A tryptophan flanked by histidines marks the binding site on ribonuclease DdI from Dictyostelium discoideum, the target of a 122-residue nanobody. All structures and binding outcomes here are a model's in silico predictions, not measurements.

Target sequence: SSKPGDFDFYLFVQQWIYSYCDSQTCIQNKEREAFTIHGLWPENSDGSYPSFCSGPSFNVNAIQDLEDQLNFDWPSLTGPNTDFWTHEFSKHGTCSITGPITDIHDYFATGIKLYTEFNITAALESENIYPSDSNTYKPVDITNAITTHFGGKPGIQCSSGQLSTVAVCIDKNSLSIMDCPDLQGWSCSGSVKFPSTA

Starting binder: EVQVVESGGGLVQPGGSLRLSCAASGFSFSGGRADIGWYRQAPGNQHERVAIIDVYGRTYYPDSVKGRFTISRDNAKNTGYLQMNSLKSEDTAVYYCATFLERLFADNRIYWGQGTQVTVSS

Backbone model:
Amino acid sequence: SSKPGDFDFYLFVQQWIYSYCDSQTCIQNKEREAFTIHGLWPENSDGSYPSFCSGPSFNVNAIQDLEDQLNFDWPSLTGPNTDFWTHEFSKHGTCSITGPITDIHDYFATGIKLYTEFNITAALESENIYPSDSNTYKPVDITNAITTHFGGKPGIQCSSGQLSTVAVCIDKNSLSIMDCPDLQGWSCSGSVKFPSTA
Amino acid sequence: EVQVVESGGGLVQPGGSLRLSCAASGFSFSGGRADIGWYRQAPGNQHERVAIIDVYGRTYYPDSVKGRFTISRDNAKNTGYLQMNSLKSEDTAVYYCATFLERLFADNRIYWGQGTQVTVSS
């Protein structure tokens, strides 16, 4: 869909730096043991999604007050952060201008708020799931830890047998957590690593 | 390394047409997935998005160019195109091609070309 607000819910997507950087060449001084924001993505229950809706062009001046926080929480691992934010707003943010999110600033501020609220590392640690270069974990234990800690079933993605991406699902009107529907591509099979080094 | 190179710019009279090309290397449109965009920048202005074609072939245009510009792609040639018709003086700008990888592959970098000048003048 091409119109803002024509979607079912948000995926709020965080990526594990070490898993991402095992498969991609990352900027070394940005590598650390953390989940960071990939994006806040309008999504439909059937797996389709709107893209590149009509809306304002991204302008970094609109988020000047958030920039230090975004540099830390929402970095690009392979290039300039402003290019990454431009892309995320152009593709996903323009489709998110609905009721609770009214402009560029609201979009990125909402991302920071959700990141603070949904600390994936803390949720996993609460069930003794820690980064480790030797241990493996069952995907169901990962999703159960997150579900228990946040109250909503997540989606997860793996790359090369490593936990790489976690999404929580967010109601588009209340911006509160909800259960993710079963979406193609948001599950892992077999035991997975949760690396503590890239 | 992904690189993009624009070509096809030049001087054209009002009402005329130009076709811009965006040749990509270091990444295959057929084997990988990328959105292709065209942006323009006149002196003293920010980049303006003028056309996007996504991985599914859906196209998006702002009102300023809708009906006059057409974006297309030829994945076999690893090339995107912008057909610009009914050109106006306000279309004068440096035109940039950008490629964006599909979100499921978690590559969040935009790859920009160096730009090609389009000048619409009598």

Numbering runs sequentially along each chain and follows no antibody scheme. At the start, binder D35 in CDR1 pairs with target K91, CDR2 lies against target Y49 and F52, and CDR3 reaches target Y20, W41, T78, F84 and H87. Each step makes substitutions in the baseline, the best binder so far.

Step 1 is R103W. The CDR3 arginine rests against target W41 and Y49 and forms a salt bridge with target E43. The variant is predicted to engage the target far less strongly than the baseline does. No reliable pose emerges, but the bulky indole may be hard to accommodate here.

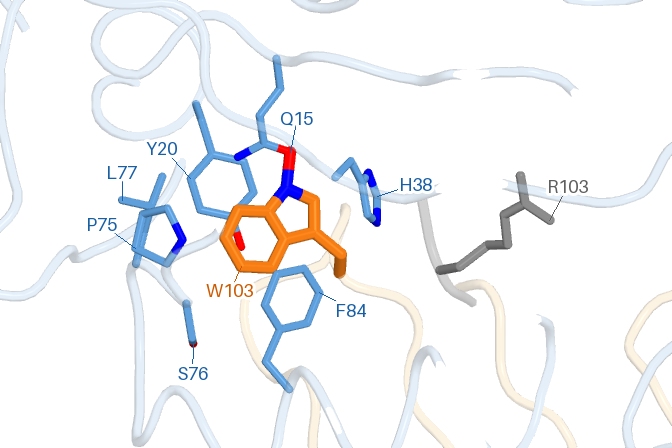
R103W near target Y20, H38 and F84, with the old side chain in gray, the new in orange and target residues in blue. Dashes in these pictures mark polar contacts in a single prediction; the description keeps to bonds found in a majority of the models.

Step 2 tries R103S, trimming the same arginine to a small polar residue. Modelled binding drops. The pose is again uncertain, though the result suggests that the loop, in its starting form, draws support from the arginine's contacts.

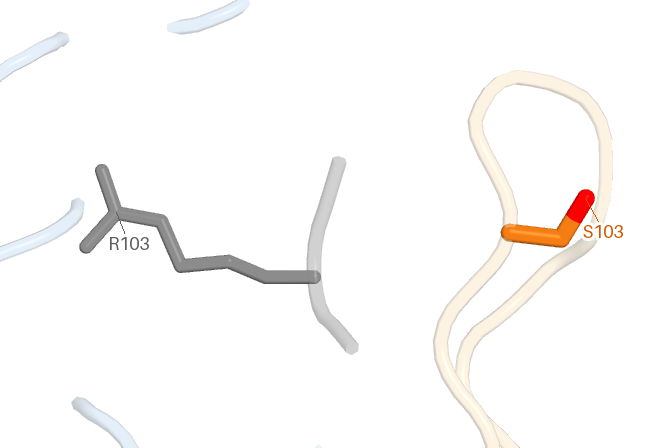
R103S, with no target residue near enough to be drawn.

Step 3, F100S, removes a CDR3 ring that lies on target H87. Were the binder to take it on, predicted binding would be about the same, so the baseline stands. Serine only grazes the histidine. Gains elsewhere, including a hydrogen bond from binder D54 to target S51, may compensate.

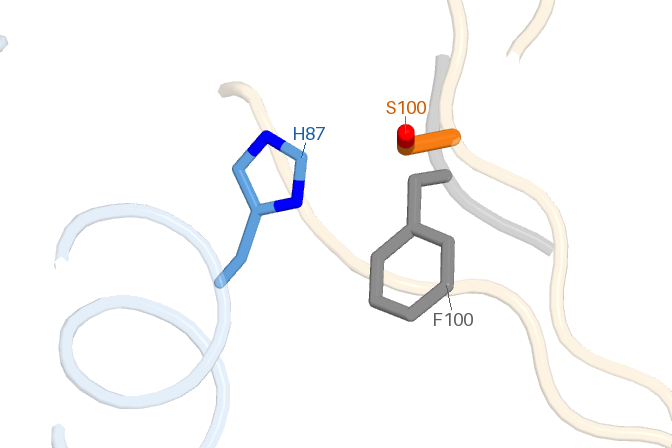
F100S beside target H87.

Step 4, F105A, shortens a CDR3 residue that only brushes target Q24. Adding it should make little difference to computed binding, and it is not kept. Alanine sits against target Q157, while binder N108 loses contact with target F84. The original ring apparently contributes little.

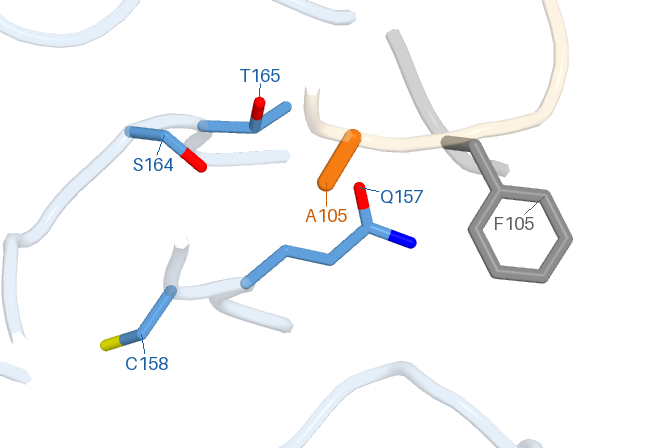
F105A with target Q157, C158, S164 and T165.

Step 5, F100T, returns to the ring on target H87. Swapping in threonine is predicted to leave a weaker binder. The complex cannot be placed with confidence, so contacts offer no explanation. Since serine is tolerated, threonine's branching next to the backbone is a likelier cause than loss of the ring.

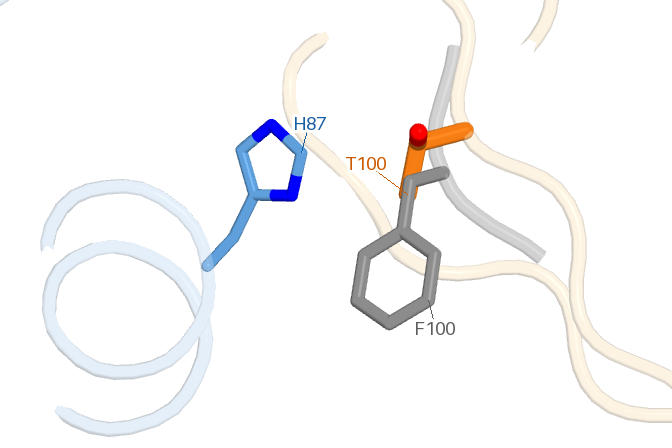
F100T beside target H87.

Step 6 is Y60F+N108D. Binder Y60 in CDR2 touches target S2 and F52, and N108 in CDR3 touches target F84. Computed binding is essentially unaltered, and the baseline stays. F60 retains only target S2. D108 hydrogen-bonds to target H38 and meets F84 and H87, but its charge lies near target E88, which may cancel the benefit.

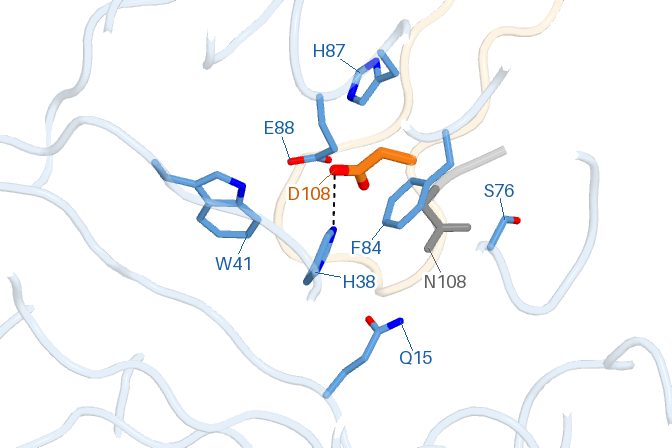
N108D among target H38, F84, H87 and E88.

Step 7, F105L+N108F, replaces the ring that skims target Q24 and the asparagine on target F84. This variant is predicted to engage the target slightly more strongly, and becomes the baseline. The L105 backbone hydrogen-bonds to target H38, while F108 lies against target D83, F84 and H87. An aromatic ring plausibly suits that helical face, although neither substitution can be credited alone.

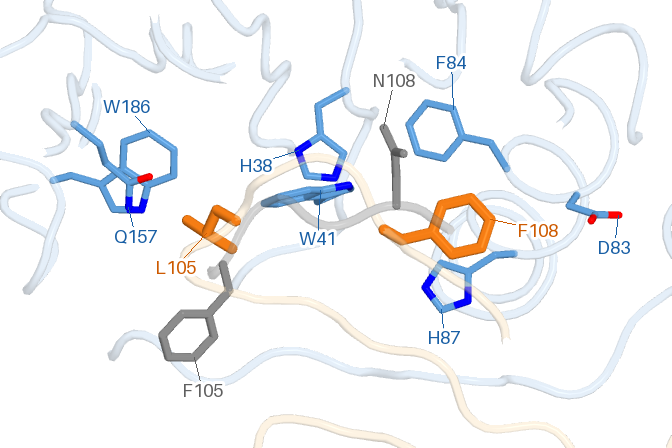
F105L+N108F with target H38, D83, F84, H87 and Q157.

Step 8 tries D107G in CDR3. The aspartate rests on target Y20 and hydrogen-bonds to the target L77 backbone, while its own backbone bonds to target Q15. Modelled binding rises, and the glycine is carried forward. It makes little contact itself, but binder E102 now meets target H38 and W41 and hydrogen-bonds to H92. Glycine's flexibility may let the loop seat this glutamate among the histidines.

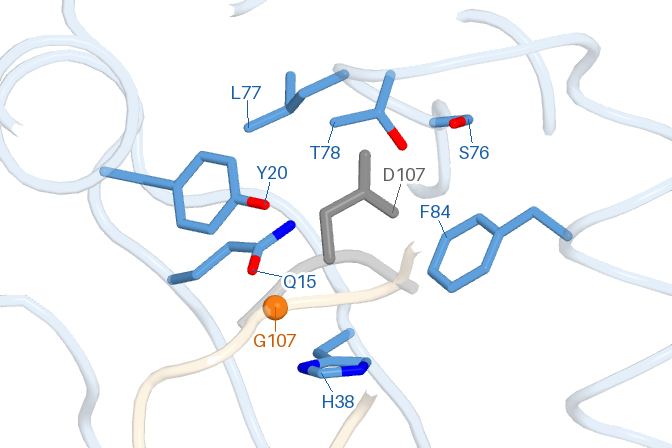
D107G near target Q15, Y20, H38 and L77.

Step 9, L105F+F108N, restores two starting residues in place of the leucine, now on target Q157, and the phenylalanine on target F84 and H87. The predicted result would be a large loss of binding, and no dependable pose is found. The reversal costs much more than the pair gained in step 7, suggesting that the glycine-containing loop relies on one or both as anchors.

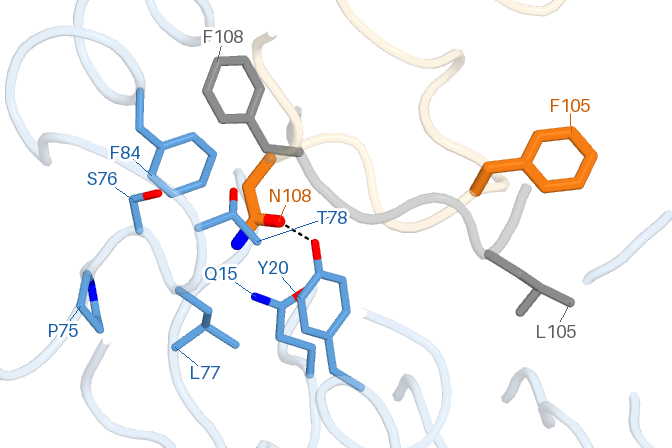
L105F+F108N with target Q15, Y20, T78 and F84.

Step 10, I52W, enlarges the CDR2 isoleucine that lies against target F52. Adding it is expected to weaken binding. Tryptophan keeps that contact and reaches target H87 and K91, but binder Y56 comes off target Y49 and binder E102 no longer rests on target H38. The extra bulk seems to displace more useful interactions.

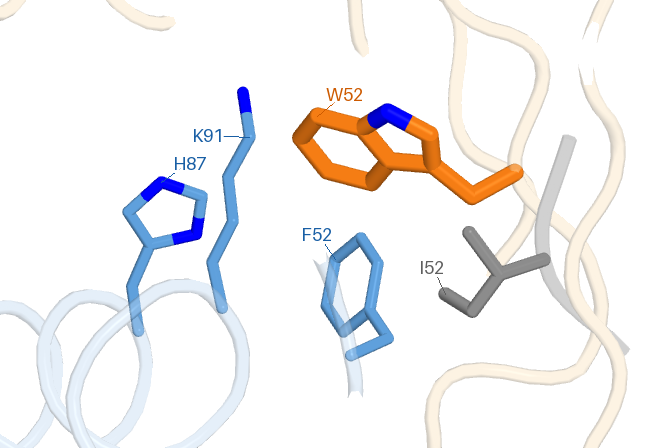
I52W against target F52, H87 and K91.

Step 11, D35W, replaces the aspartate that forms a salt bridge with target K91. The swap leaves a roughly equal binder in the prediction and is not retained. Tryptophan lies across target F52 and K91, and the pose shifts, drawing binder Y56 and R58 away from target Y49. New nonpolar contact may offset these losses and the missing charge pair.

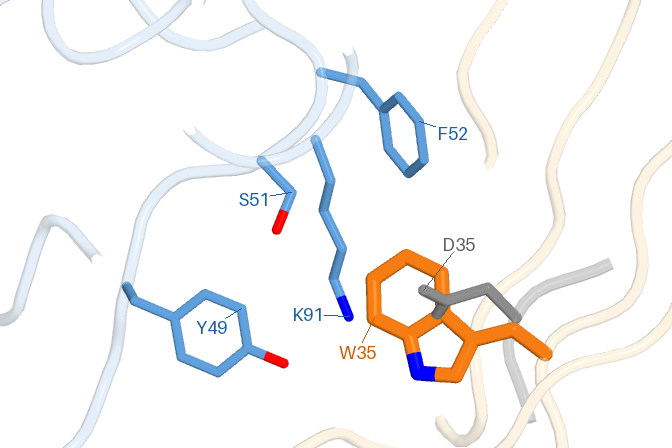
D35W with target Y49, S51, F52 and K91.

Step 12, L104P, alters a CDR3 leucine that scarcely reaches target Q157. Computed binding is slightly tighter, and proline joins the baseline. Its backbone hydrogen-bonds to target Q157, and that of binder G107 to target Q15 and H38, although binder E102 loses a bond to target H87. Proline's ring may hold the loop in a favorable shape.

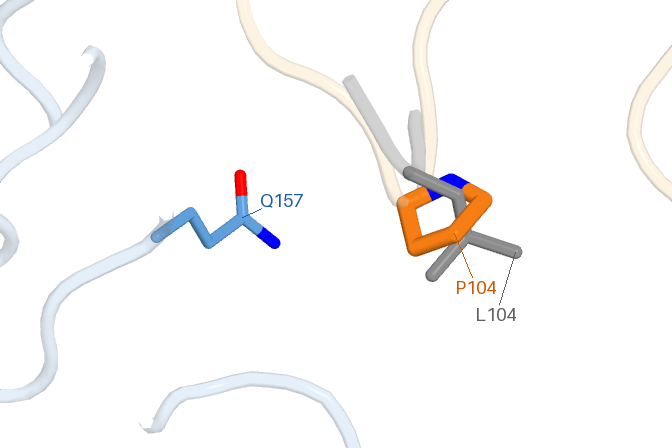
L104P beside target Q157.

Step 13 is I52F+E102Q. The isoleucine touches target F52; the glutamate hydrogen-bonds to target H38 and H92, lies on W41 and pairs with K91, despite the nearby like charge of E88. The variant is predicted to engage the target far less strongly than the baseline, and its pose is unreliable. Losing the charge beside the lysine and histidines is a plausible cause, but a larger residue at binder position 52 may also contribute, as in step 10.

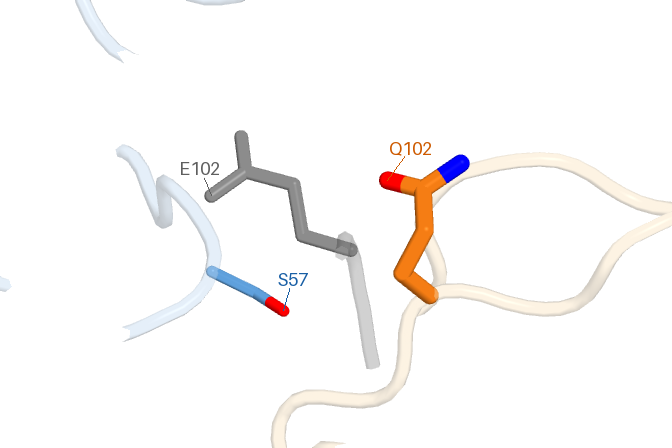
E102Q with target S57.

Step 14 tries A106R. This CDR3 alanine touches target T165, and its backbone bonds to target Q157. Binding falls, according to the model. Arginine hydrogen-bonds to target S164 and T165, yet binder G107 loses its bonds to target Q15 and H38. Fitting a long side chain against this strand may distort the loop.

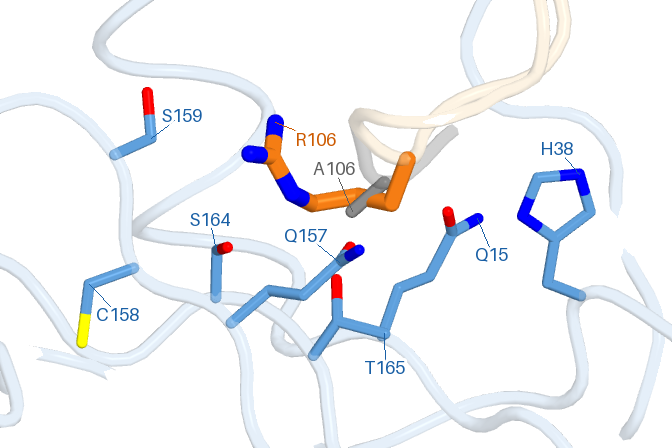
A106R near target Q157, S164 and T165.

Step 15 applies R103S to the present baseline, where the arginine still contacts target W41, Y49 and E43. Were the binder to take it on, predicted binding would improve, so it is adopted. Serine makes only glancing contact with target H38 and W41, but binder P104 settles on W41, E102 regains its bond to target H87, and R58 bonds to target S51. The same substitution is unfavorable in step 2. With its neighbors changed, the loop probably no longer needs the arginine's support and can use the space it vacates.

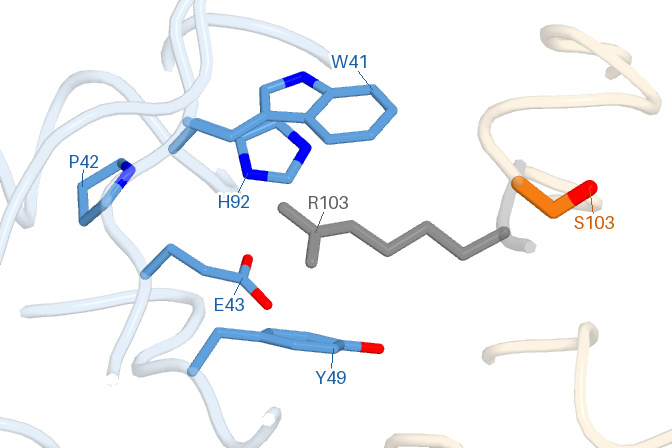
R103S with target W41, E43, Y49 and H92.

Step 16, L105Q, puts an amide in place of the leucine lying along target Q157, C158 and S159. Adding it should weaken modelled binding. Glutamine keeps the backbone bond to target Q157 and adds a hydrogen bond to the C158 backbone, but loses leucine's close fit along the strand. That fit appears to be worth more than the polar contact.

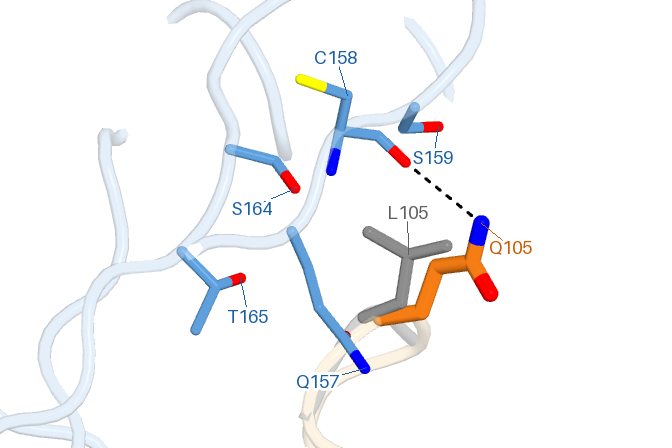
L105Q alongside target Q157, C158 and S159.

Step 17 is Y56L+F108Q. The CDR2 tyrosine rests on target Y49; the phenylalanine rests on target F84 and H87 and bonds through its backbone to T78. Swapping in both is predicted to leave a weaker binder. L56 still touches target Y49. Q108 leaves target H87 and bonds to H38, while binder E102 loses its hold on target H38 and W41. Competition for the histidine may be responsible, though the substitutions are not tested apart.

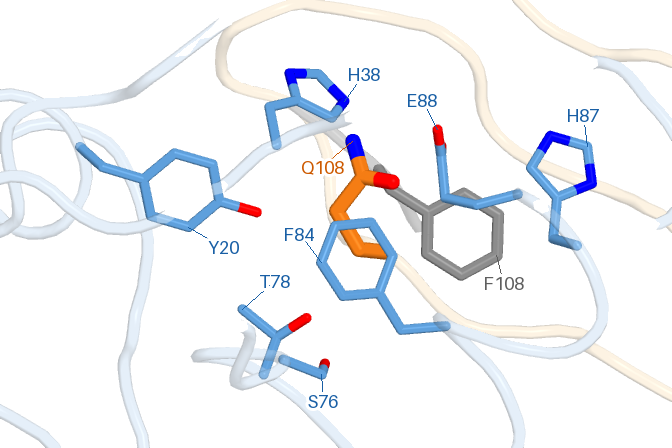
F108Q among target H38, T78, F84 and H87.

Step 18 is Y60V+G107R. The tyrosine contacts target S51 and F52, while the glycine lies at the edge of contact with target Q15, Y20 and H38. Computed binding is weaker. V60 keeps only target F52. R107 hydrogen-bonds widely, including to target Q15 and T36, but binder E102 no longer nestles against target H38, W41 and H92. Filling this space may unseat the glutamate, and losing the tyrosine may add to the cost.

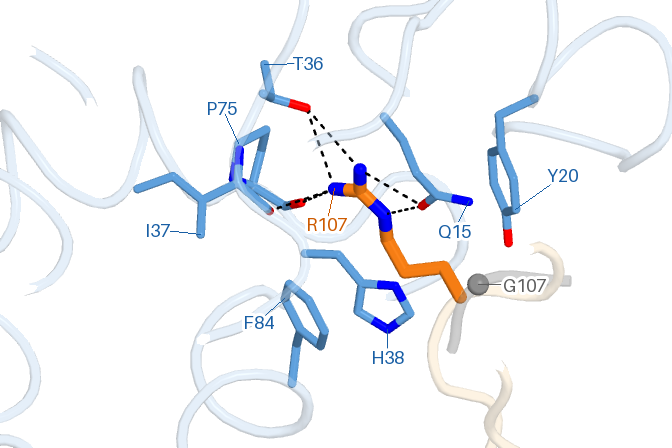
G107R among target Q15, Y20, T36 and H38.

Step 19, F108W, enlarges the ring on target F84 and H87. The variant is predicted to engage the target less strongly than the baseline. Tryptophan keeps those contacts and adds target D83, but binder E102 loosens against target H38 and binder L105 leaves target C158 and S159. The larger ring probably pushes other parts of the loop out of place.

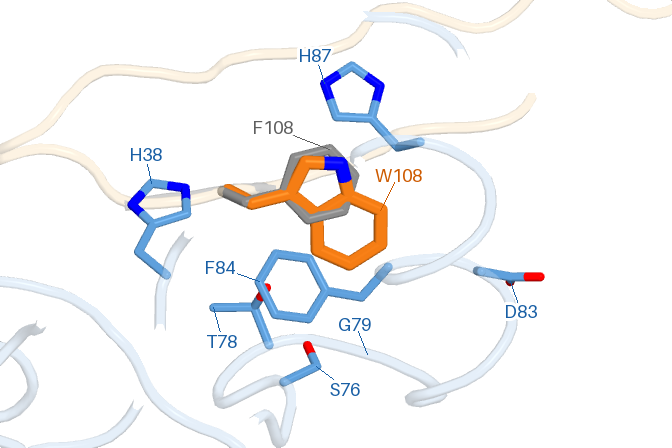
F108W against target D83, F84 and H87.

The best design is the baseline from step 15, carrying R103S+L104P+F105L+D107G+N108F. It is predicted to bind far better than the starting nanobody, with a confidently modelled interface.

Final binder: EVQVVESGGGLVQPGGSLRLSCAASGFSFSGGRADIGWYRQAPGNQHERVAIIDVYGRTYYPDSVKGRFTISRDNAKNTGYLQMNSLKSEDTAVYYCATFLESPLAGFRIYWGQGTQVTVSS

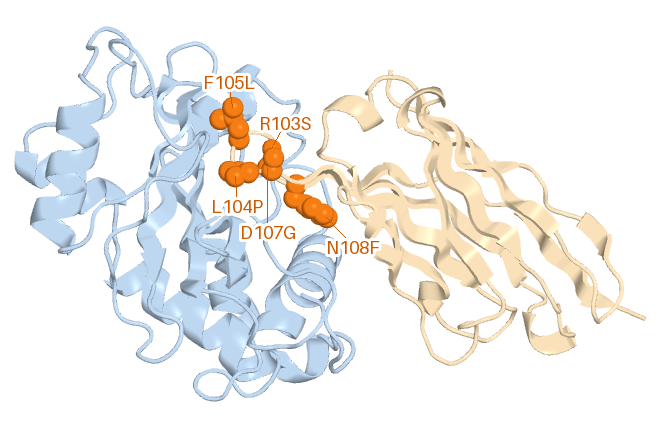
The final complex, with the target in pale blue, the binder in pale orange and side chains that differ from the start as orange spheres.

The predictions favor a binder whose CDR3 seats a glutamate at position 102 among target H38, W41, H87, K91 and H92, although that glutamate is never varied alone. Around it they favor proline at 104 against target W41 and W186, leucine at 105 along the target strand from Q157 to S159, and phenylalanine at 108 on target F84 and H87. Small residues suit the positions between: alanine at 106, glycine at 107 and, once the rest of the loop is remodelled, serine at 103. A second patch keeps its starting residues, with binder D35 pairing with target K91 and binder I52, Y56, R58 and Y60 covering target Y49, S51 and F52.

The predictions disfavor tryptophan at binder positions 52 and 108, and at 103 in the starting loop, as well as threonine at 100, glutamine at 105 and arginine at 106. Side chains that gain contacts of their own while loosening binder E102 from target H38 repeatedly fail to improve predicted binding.